Varying a nanobody against an alphaproteobacterial toxin

A phenylalanine stands beside an aspartate on one helix of the target, a toxin from Alphaproteobacteria. Around it lies a site of mixed greasy and charged side chains, drawn mostly from helices and partly from a strand near the N-terminus. The binder is a 120-residue nanobody. Every structure and binding effect described here is computed, and none has been measured.

Target: MRLQFLPAARADLDAIFDYTVKQWGLAQAERYLRDMQATCESLRAGRIKGRSAEHVRSGYRKAASGSHMIYFKLADERLIVVRILHQSMDVERHL

Starting binder: EVQLAESGGGLVEPGGSLRLSCAASGRIFEEYRFGWGRQAPGKQRELVATIQPNGKTYYVDSVKGRFTISRDNAKNTVYLQMNSLKPEDTAVYYCNALTFDLTLGPIDSWGQGTQVTVSS

In silico complex, binder last:
């Protein structure tokens, strides 16, 4: 199964990384990013399933990483990351 | 799978400059986040510069204004331009590649390193 990031999710990653560097420096931001990547790999490999996010959109699932929620779907033998949003965000406004 | 080969290290006087290169083999170079780490004698390896797929760059404070990371997607090469070198920059420098796309190889890869020595 392939792991894919949609453009919006890549933009979310870039913004999260930029913010984290500014707040806590490069070393902390790199650790945070690598932890998020490990979560995505665990989802792709089936080691974790995430939770349903159908209240947001049919077929969507979610998994937490640090202070963020990874929203994803499964399609055509791919795990597709749709967005990565801070857990305090109003998800309806951002999806 | 990505393989990383660093070059350009050497002996330089304080205040001098060096340009490190990292040749990356493998497909879809443009999807990788690249970085340069360094390990001084008796210290842990630390990342000092990164460049994102979108081209944005980030640095630790100790190298800001002196080091510049860049990438050439056509040549599959990452560079670290090091100016105003100080003795405390002496270390083995390692290229790092990070990807979320596992079909490209390992998520987190490091090169073999190139020695940079800054001394009078």
């Amino acid at each position: 199964m392939r792991l894919q990031f949609l453009p919006a999710a890549r933009a979310d990653l870039d913004a999260i990384f930029d913010y984290t560097v500014k707040q806590w420096g490069l070393a902390q931001a790199e650790r945070y990013l690598r932890d998020m990547q490990a979560t995505c790999e665990s989802l792709r490999a089936g080691r974790i399933k995430g939770r349903s996010a159908e209240h947001v959109r049919s077929g969507y699932r979610k998994a937490a990483s640090g202070s963020h929620m990874i929203y994803f779907k499964l399609a055509d033998e791919r795990l597709i990351v749709v967005r990565i949003l801070h857990q305090s965000m109003d998800v309806e406004r951002h999806l | 799978e990505v393989q990383l080969a660093e070059s350009g290290g050497g002996l330089v006087e304080p205040g001098g400059s060096l340009r490190l290169s990292c040749a990356a083999s493998g497909r879809i170079f443009e999807e990788y986040r690249f970085g340069w780490g360094r390990q001084a004698p008796g210290k842990q390896r630390e990342l000092v510069a990164t460049i994102q797929p979108n081209g944005k760059t980030y640095y630790v404070d100790s190298v800001k204004g002196r080091f510049t990371i860049s990438r050439d997607n056509a040549k599959n090469t990452v560079y670290l331009q090091m100016n105003s070198l100080k003795p405390e920059d002496t270390a083995v420098y390692y290229c790092n590649a990070l990807t979320f796309d596992l079909t490209l190889g390992p998520i987190d890869s490091w090169g073999q390193g190139t020695q940079v020595t800054v001394s009078s």

Numbering runs sequentially along each chain, with no antibody scheme, and changes always refer to the binder. At the start, its CDR2 covers target F17, D18 and V21, while CDR3 lies across target L33, R34 and Q37. Each candidate is built on the working design, the best so far, and compared with it.

The first candidate is Y58W. In CDR2, Y58 rests on target F17, D18 and V21 and hydrogen-bonds to D18. The result is a predicted loss. Of those partners tryptophan keeps only V21, and the pose shifts, forming some new contacts but pulling binder L47, T50 and Q52 off theirs. The larger ring probably cannot reproduce the tyrosine's fit, and it has no hydroxyl for the aspartate.

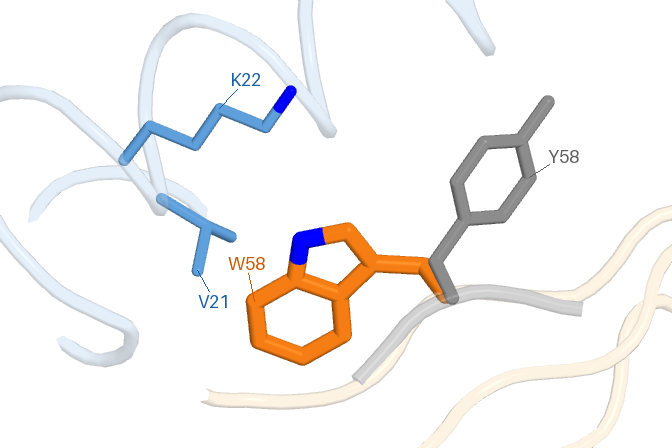
Y58W near target V21 and K22, with the old binder laid onto the new pose, the old side chain in gray, the new one in orange and target residues in blue. Each close-up shows one of several predicted models, with close polar atoms joined by dashes; the text goes by what most predictions agree on, which may be fewer bonds.

Next comes Y59S+I107T. Y59 in CDR2 only grazes target L26, and I107 in CDR3 lies against target Q37. Predicted binding is about level, so the working design stays. Serine still grazes L26, threonine hardly reaches Q37, and the salt bridge from binder E31 to target R10 disappears. None of these contacts seems essential here.

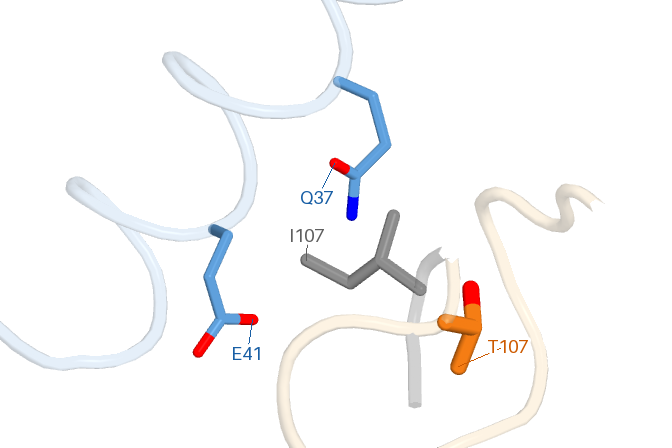
I107T beside target Q37 and E41.

R33E+F100Y alters CDR1 and CDR3 together. Binder R33 touches target L33, and F100 sits among target F5, L13, L33 and Q37. A large predicted loss follows, and the binder can no longer be placed with confidence. A hydroxyl may be costly in that mostly greasy pocket, or the new acid may be repelled by target carboxylates, but the two effects cannot be separated.

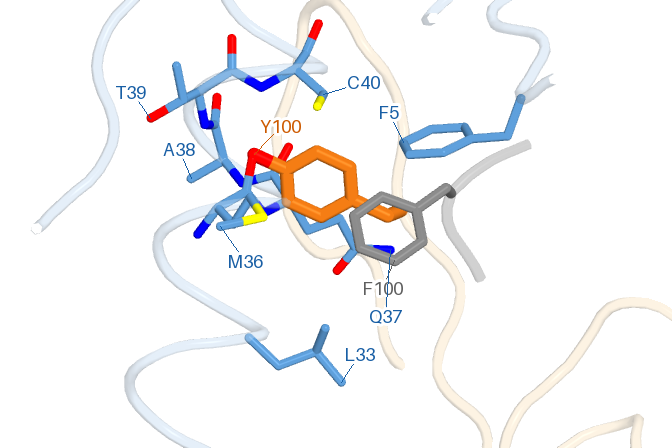
F100Y laid onto the earlier design's pose, with target residues including F5, L33, M36, Q37 and C40.

L98E replaces a CDR3 leucine lying over target L33, R34 and Q37. This gives a predicted loss. The glutamate makes a salt bridge with R34, but it also comes close to the like charge of target E30, and binder N96 loses its hydrogen bond to R34. The new ion pair apparently does not pay for the repulsion and the missing nonpolar cover.

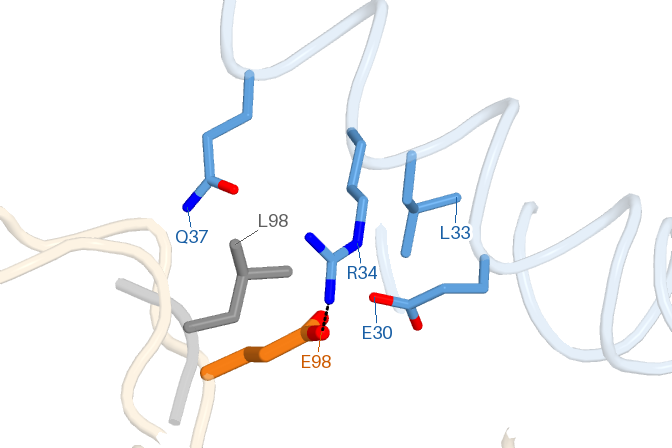
L98E among target E30, L33, R34 and Q37.

T99Y enlarges the next CDR3 residue, which just brushes target Q37. The predicted loss is large. Tyrosine finds no steady partner, and although binder L102 reaches target F5, the links from binder E31 to target R10 and from binder N96 to target R34 both go. A bulky ring here may disturb the shape of the loop.

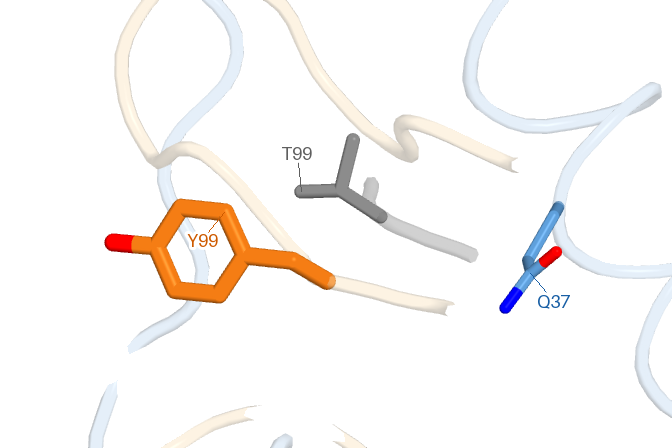
T99Y near target Q37.

In E31Y+Y58N, the old CDR1 glutamate pairs with target R10, and the old tyrosine covers target F17, D18 and V21. Together the changes bring a predicted loss. Y31 makes no lasting contact, and N58 keeps F17 and V21 but lets go of D18, which binder K56 now touches. Since the R10 bridge vanished earlier at no evident cost, position 58 is the likelier cause, though it is not isolated.

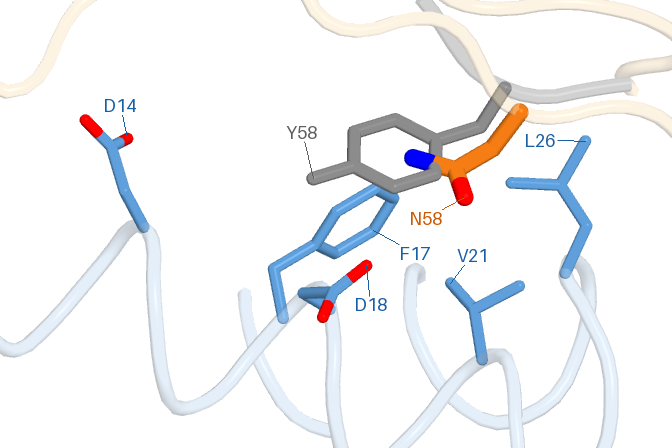
Y58N with target D14, F17, D18, V21 and L26.

F100W puts a larger ring where phenylalanine meets target F5, L13, L33 and Q37. The prediction is essentially unchanged, and F100 stays. Tryptophan keeps those partners and adds target M36 and C40, while binder L98 slips off target L33. The pocket seems to have room for a bigger aromatic, with the extra packing perhaps offset next door.

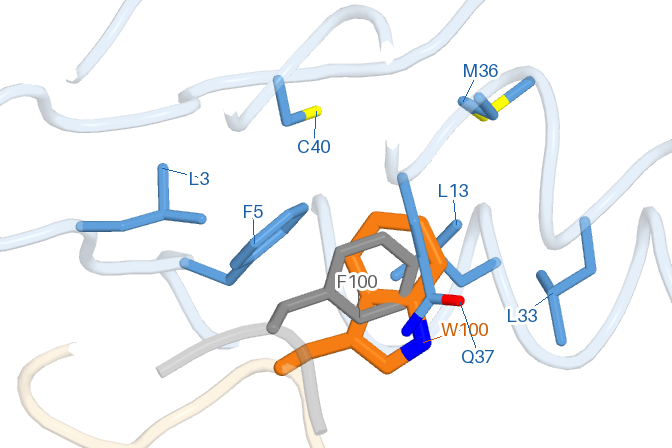
F100W among target L3, F5, L13, L33, M36, Q37 and C40.

R33N shortens the CDR1 arginine that leans on target L33. Here the outcome is a predicted loss. Asparagine has no steady contact, binder Q52, N96 and L98 each lose an interaction, and binder D108 ends up near the like charge of target E30. A long side chain at position 33 may both reach the target and brace its neighbours.

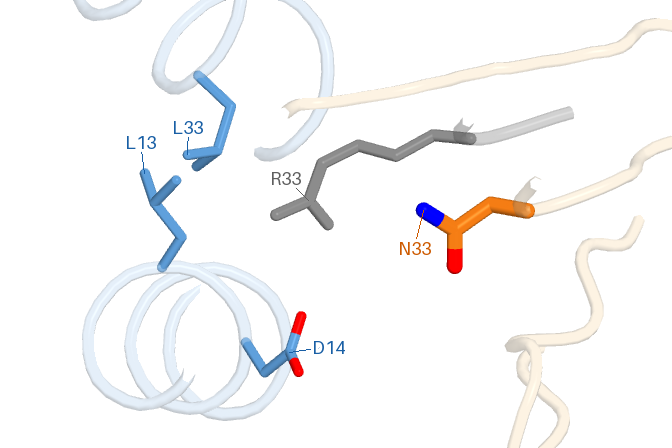
R33N near target L13, D14 and L33.

L102Y changes a CDR3 leucine that has no consistent contact with the target. It yields a predicted gain and enters the working design. Y102 lies against target L3, and their backbones form a hydrogen bond, while binder E31 leaves target R10 and binder T103 leaves target R2. The ring plausibly settles the loop against the edge of the target's strand, where the main chains can pair.

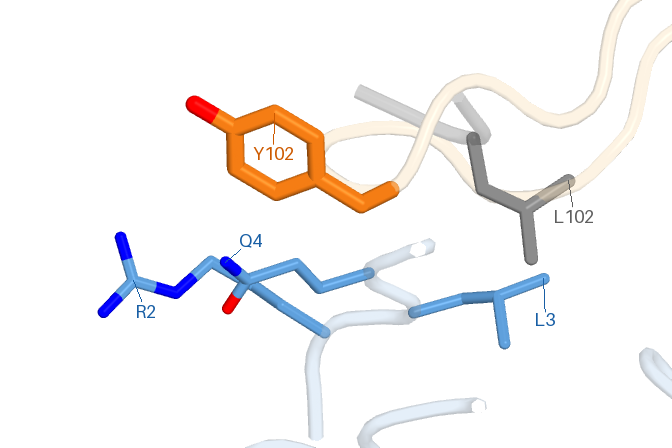
L102Y by target R2, L3 and Q4, with the old binder laid onto the new pose.

E31R+D101E follows. E31 now has no steady partner, and D101 in CDR3 only skims target L3. The pair produces a predicted gain, and both changes are kept. E101 lies along target Q4 and F5, hydrogen-bonds to the F5 backbone and forms a salt bridge with target R10. Binder F100 also reaches target M36. R31 touches R10 despite their shared charge. The glutamate's extra methylene offers the readier explanation, letting the acid span strand and helix, but neither change is tried alone.

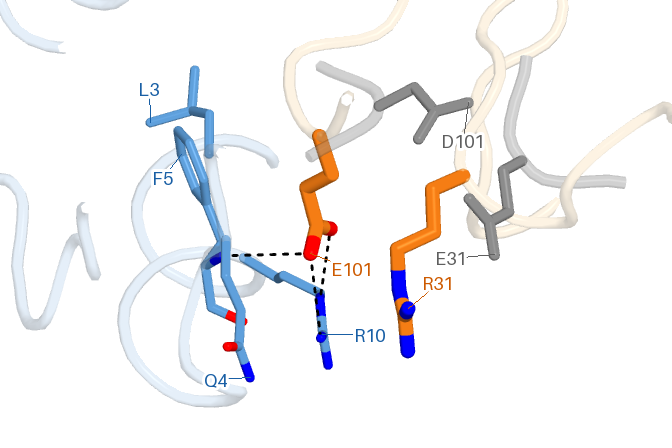
D101E and E31R with target L3, Q4, F5 and R10.

In Q52L+T99S, the CDR2 glutamine rests on target F17, and the threonine by now makes a backbone hydrogen bond to target Q37. This is a predicted gain, so both are carried forward. L52 contacts target D14 as well as F17, and S99 preserves the backbone bond. Binder T50 moves from target L26 to F17 and hydrogen-bonds to target E30, and the backbone of binder I107 bonds to Q37. Leucine is a natural partner for an aromatic face, and serine may ease the loop, though their shares are unknown.

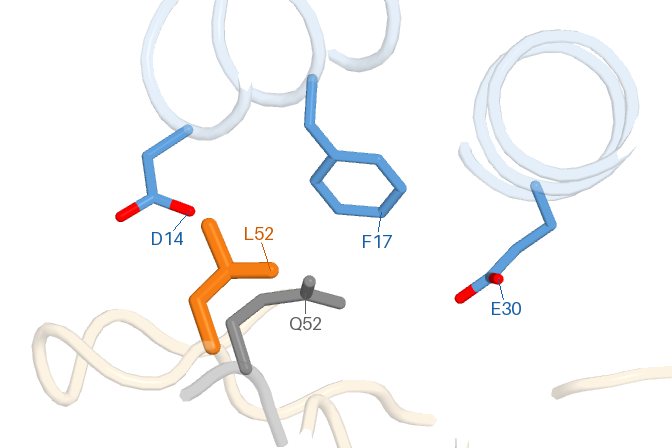
Q52L with target D14, F17 and E30.

E101Q+Y102F removes a charge and a hydroxyl. E101 holds target Q4, F5 and R10, while Y102, besides pairing with target L3, now lies against target E41 and R44 and hydrogen-bonds to E41. A predicted loss results. Q101 only brushes the glutamate's partners, and F102 keeps the backbone bond and packing but has no hydrogen bond to E41. The missing salt bridge, the missing hydroxyl or both probably account for it.

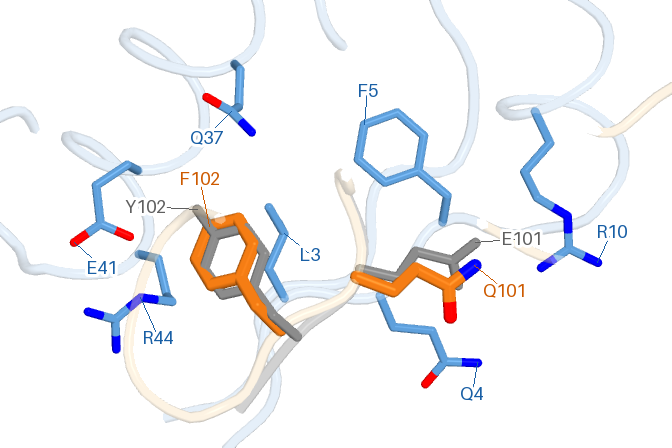
Y102F and E101Q with target L3, Q4, F5, R10, Q37, E41 and R44.

R31S+R33Y exchanges both CDR1 arginines. R31 touches target R10, and R33 now bridges to target E30 and leans on target L33, close to the like charge of target R34. There is neither a predicted gain nor a loss to speak of, and the arginines remain. S31 has no steady contact, while Y33 meets target L13 and L33 and hydrogen-bonds to target D14. Unlike asparagine, tyrosine reaches the target, which suggests that size matters more than positive charge at position 33.

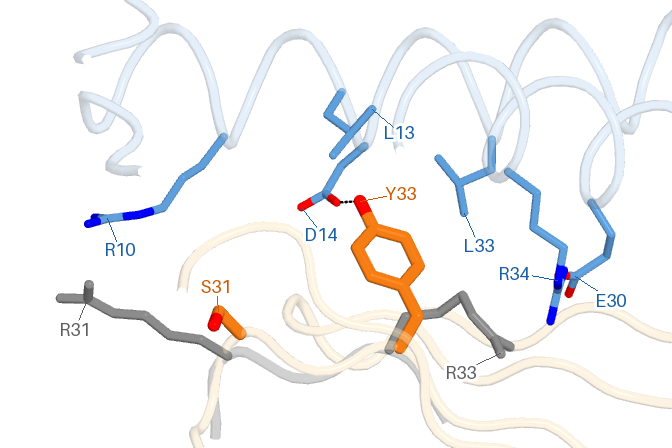
R33Y and R31S with target R10, L13, D14, E30, L33 and R34.

For N54G+P106L, the CDR2 asparagine is in faint contact with target D14, and the CDR3 proline sits against target E41. The candidate shows a large predicted loss. Glycine holds nothing steadily, leucine turns to target Q37, and binder R31, L52 and F100 lose their contacts with target R10, D14 and M36, respectively. These shifts hardly explain so big a drop. Adding a glycine and removing a proline could each loosen a loop.

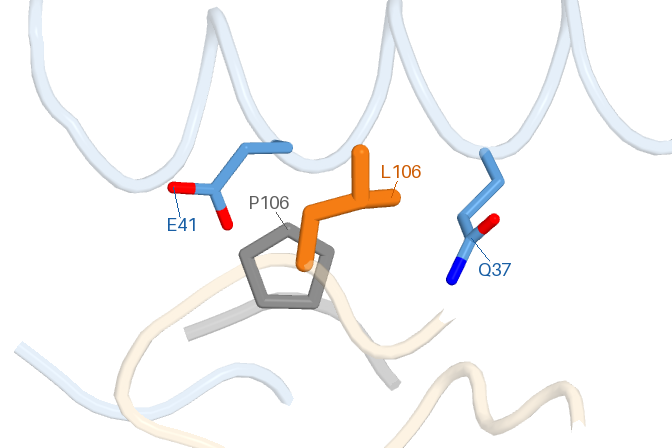
P106L near target Q37 and E41.

Y58F+Y102K takes away two tyrosines, one hydrogen-bonded to target D18 and the other to target E41, with its ring against target L3 and R44. The calculation returns a predicted loss. F58 still covers target F17, D18 and V21 but cannot donate the hydrogen bond. K102 retains only the backbone pairing with L3, forming no salt bridge with E41. That pairing alone may be insufficient without the ring, although the lost hydroxyl at 58 could also be responsible.

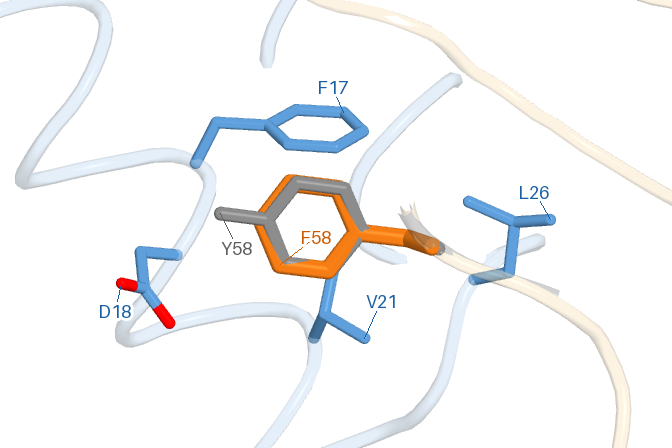
Y58F with target F17, D18, V21 and L26.

Y102I+D108Y changes the tyrosine spanning target L3, E41 and R44, along with the CDR3 aspartate that bridges to target R34. The predicted loss is a large one. I102 scarcely touches L3 and lacks the backbone bond. Y108 lies against R34 and hydrogen-bonds to target E30, but the salt bridge is gone, as are the bonds from binder T50 to E30 and binder N96 to R34. CDR3 appears to give up anchors at both the strand and the helix.

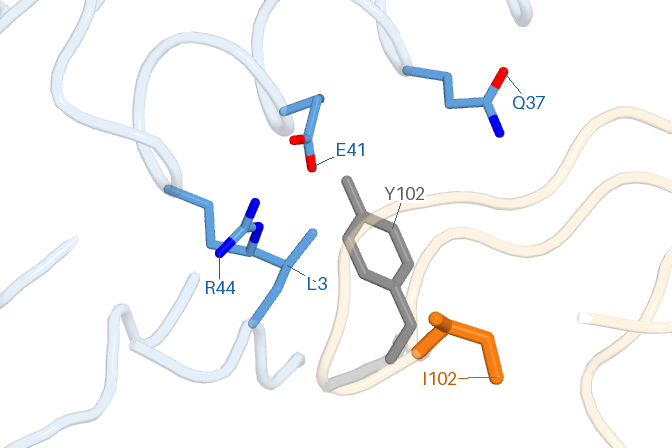
Y102I near target L3, Q37, E41 and R44.

F100K+P106K introduces lysines where F100 nestles among target F5, L13, L33, M36, Q37 and C40 and where P106 meets target E41. With them comes a large predicted loss, and no reliable pose emerges. Burying a charge in the nonpolar pocket is the likely problem, although losing the proline may contribute.

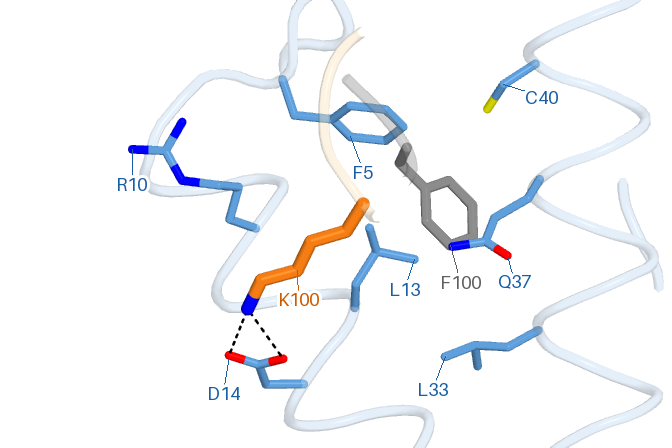
F100K with target F5, R10, L13, D14, L33, Q37 and C40.

Y58N+Y102P replaces the tyrosine on target F17, D18 and V21 and the one on target L3, E41 and R44. This combination registers a large predicted loss. N58 keeps only V21, P102 has no steady contact, and binder T50 and S99 lose their hydrogen bonds to target E30 and Q37. Proline has no backbone NH to donate and restricts the main chain, so it probably disrupts strand pairing while asparagine weakens the CDR2 patch.

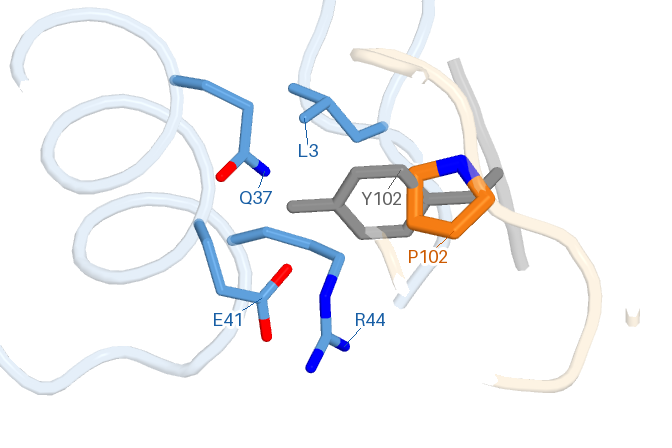
Y102P near target L3, Q37, E41 and R44.

The best design overall is E31R+Q52L+T99S+D101E+L102Y, a large predicted gain over the start, with a confidently modelled interface.

Final binder: EVQLAESGGGLVEPGGSLRLSCAASGRIFERYRFGWGRQAPGKQRELVATILPNGKTYYVDSVKGRFTISRDNAKNTVYLQMNSLKPEDTAVYYCNALSFEYTLGPIDSWGQGTQVTVSS

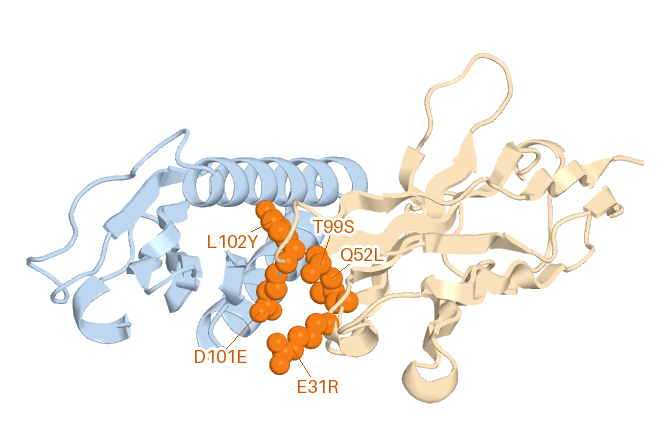
The whole final complex, with the target in pale blue, the binder in pale orange and the side chains that differ from the start as orange spheres.

For this target, the predictions favor a CDR3 that fills the pocket and pairs with the neighbouring strand. Binder position 100 suits a nonpolar aromatic, phenylalanine or tryptophan, among target F5, L13, L33 and M36. Position 101 suits a glutamate long enough to reach target R10 and the F5 backbone. Position 102 suits tyrosine, with its backbone bonded to target L3 and its side chain on target E41 and R44. Around these, the favored design has leucine at 98, a small residue at 99, proline at 106 and aspartate at 108 facing target R34.

On the other side of the site, the predictions favor tyrosine at binder 58 for target F17, D18 and V21, leucine at 52 against F17, and a large side chain such as arginine or tyrosine at 33. Position 31 appears tolerant. The clearest things to avoid are an acid at 98, a bulky ring at 99, tryptophan at 58 and asparagine at 33. Paired changes also argue, less directly, against polar or charged groups in the pocket at 100, giving up the tyrosine at 102, and loosening the loops at 54 and 106.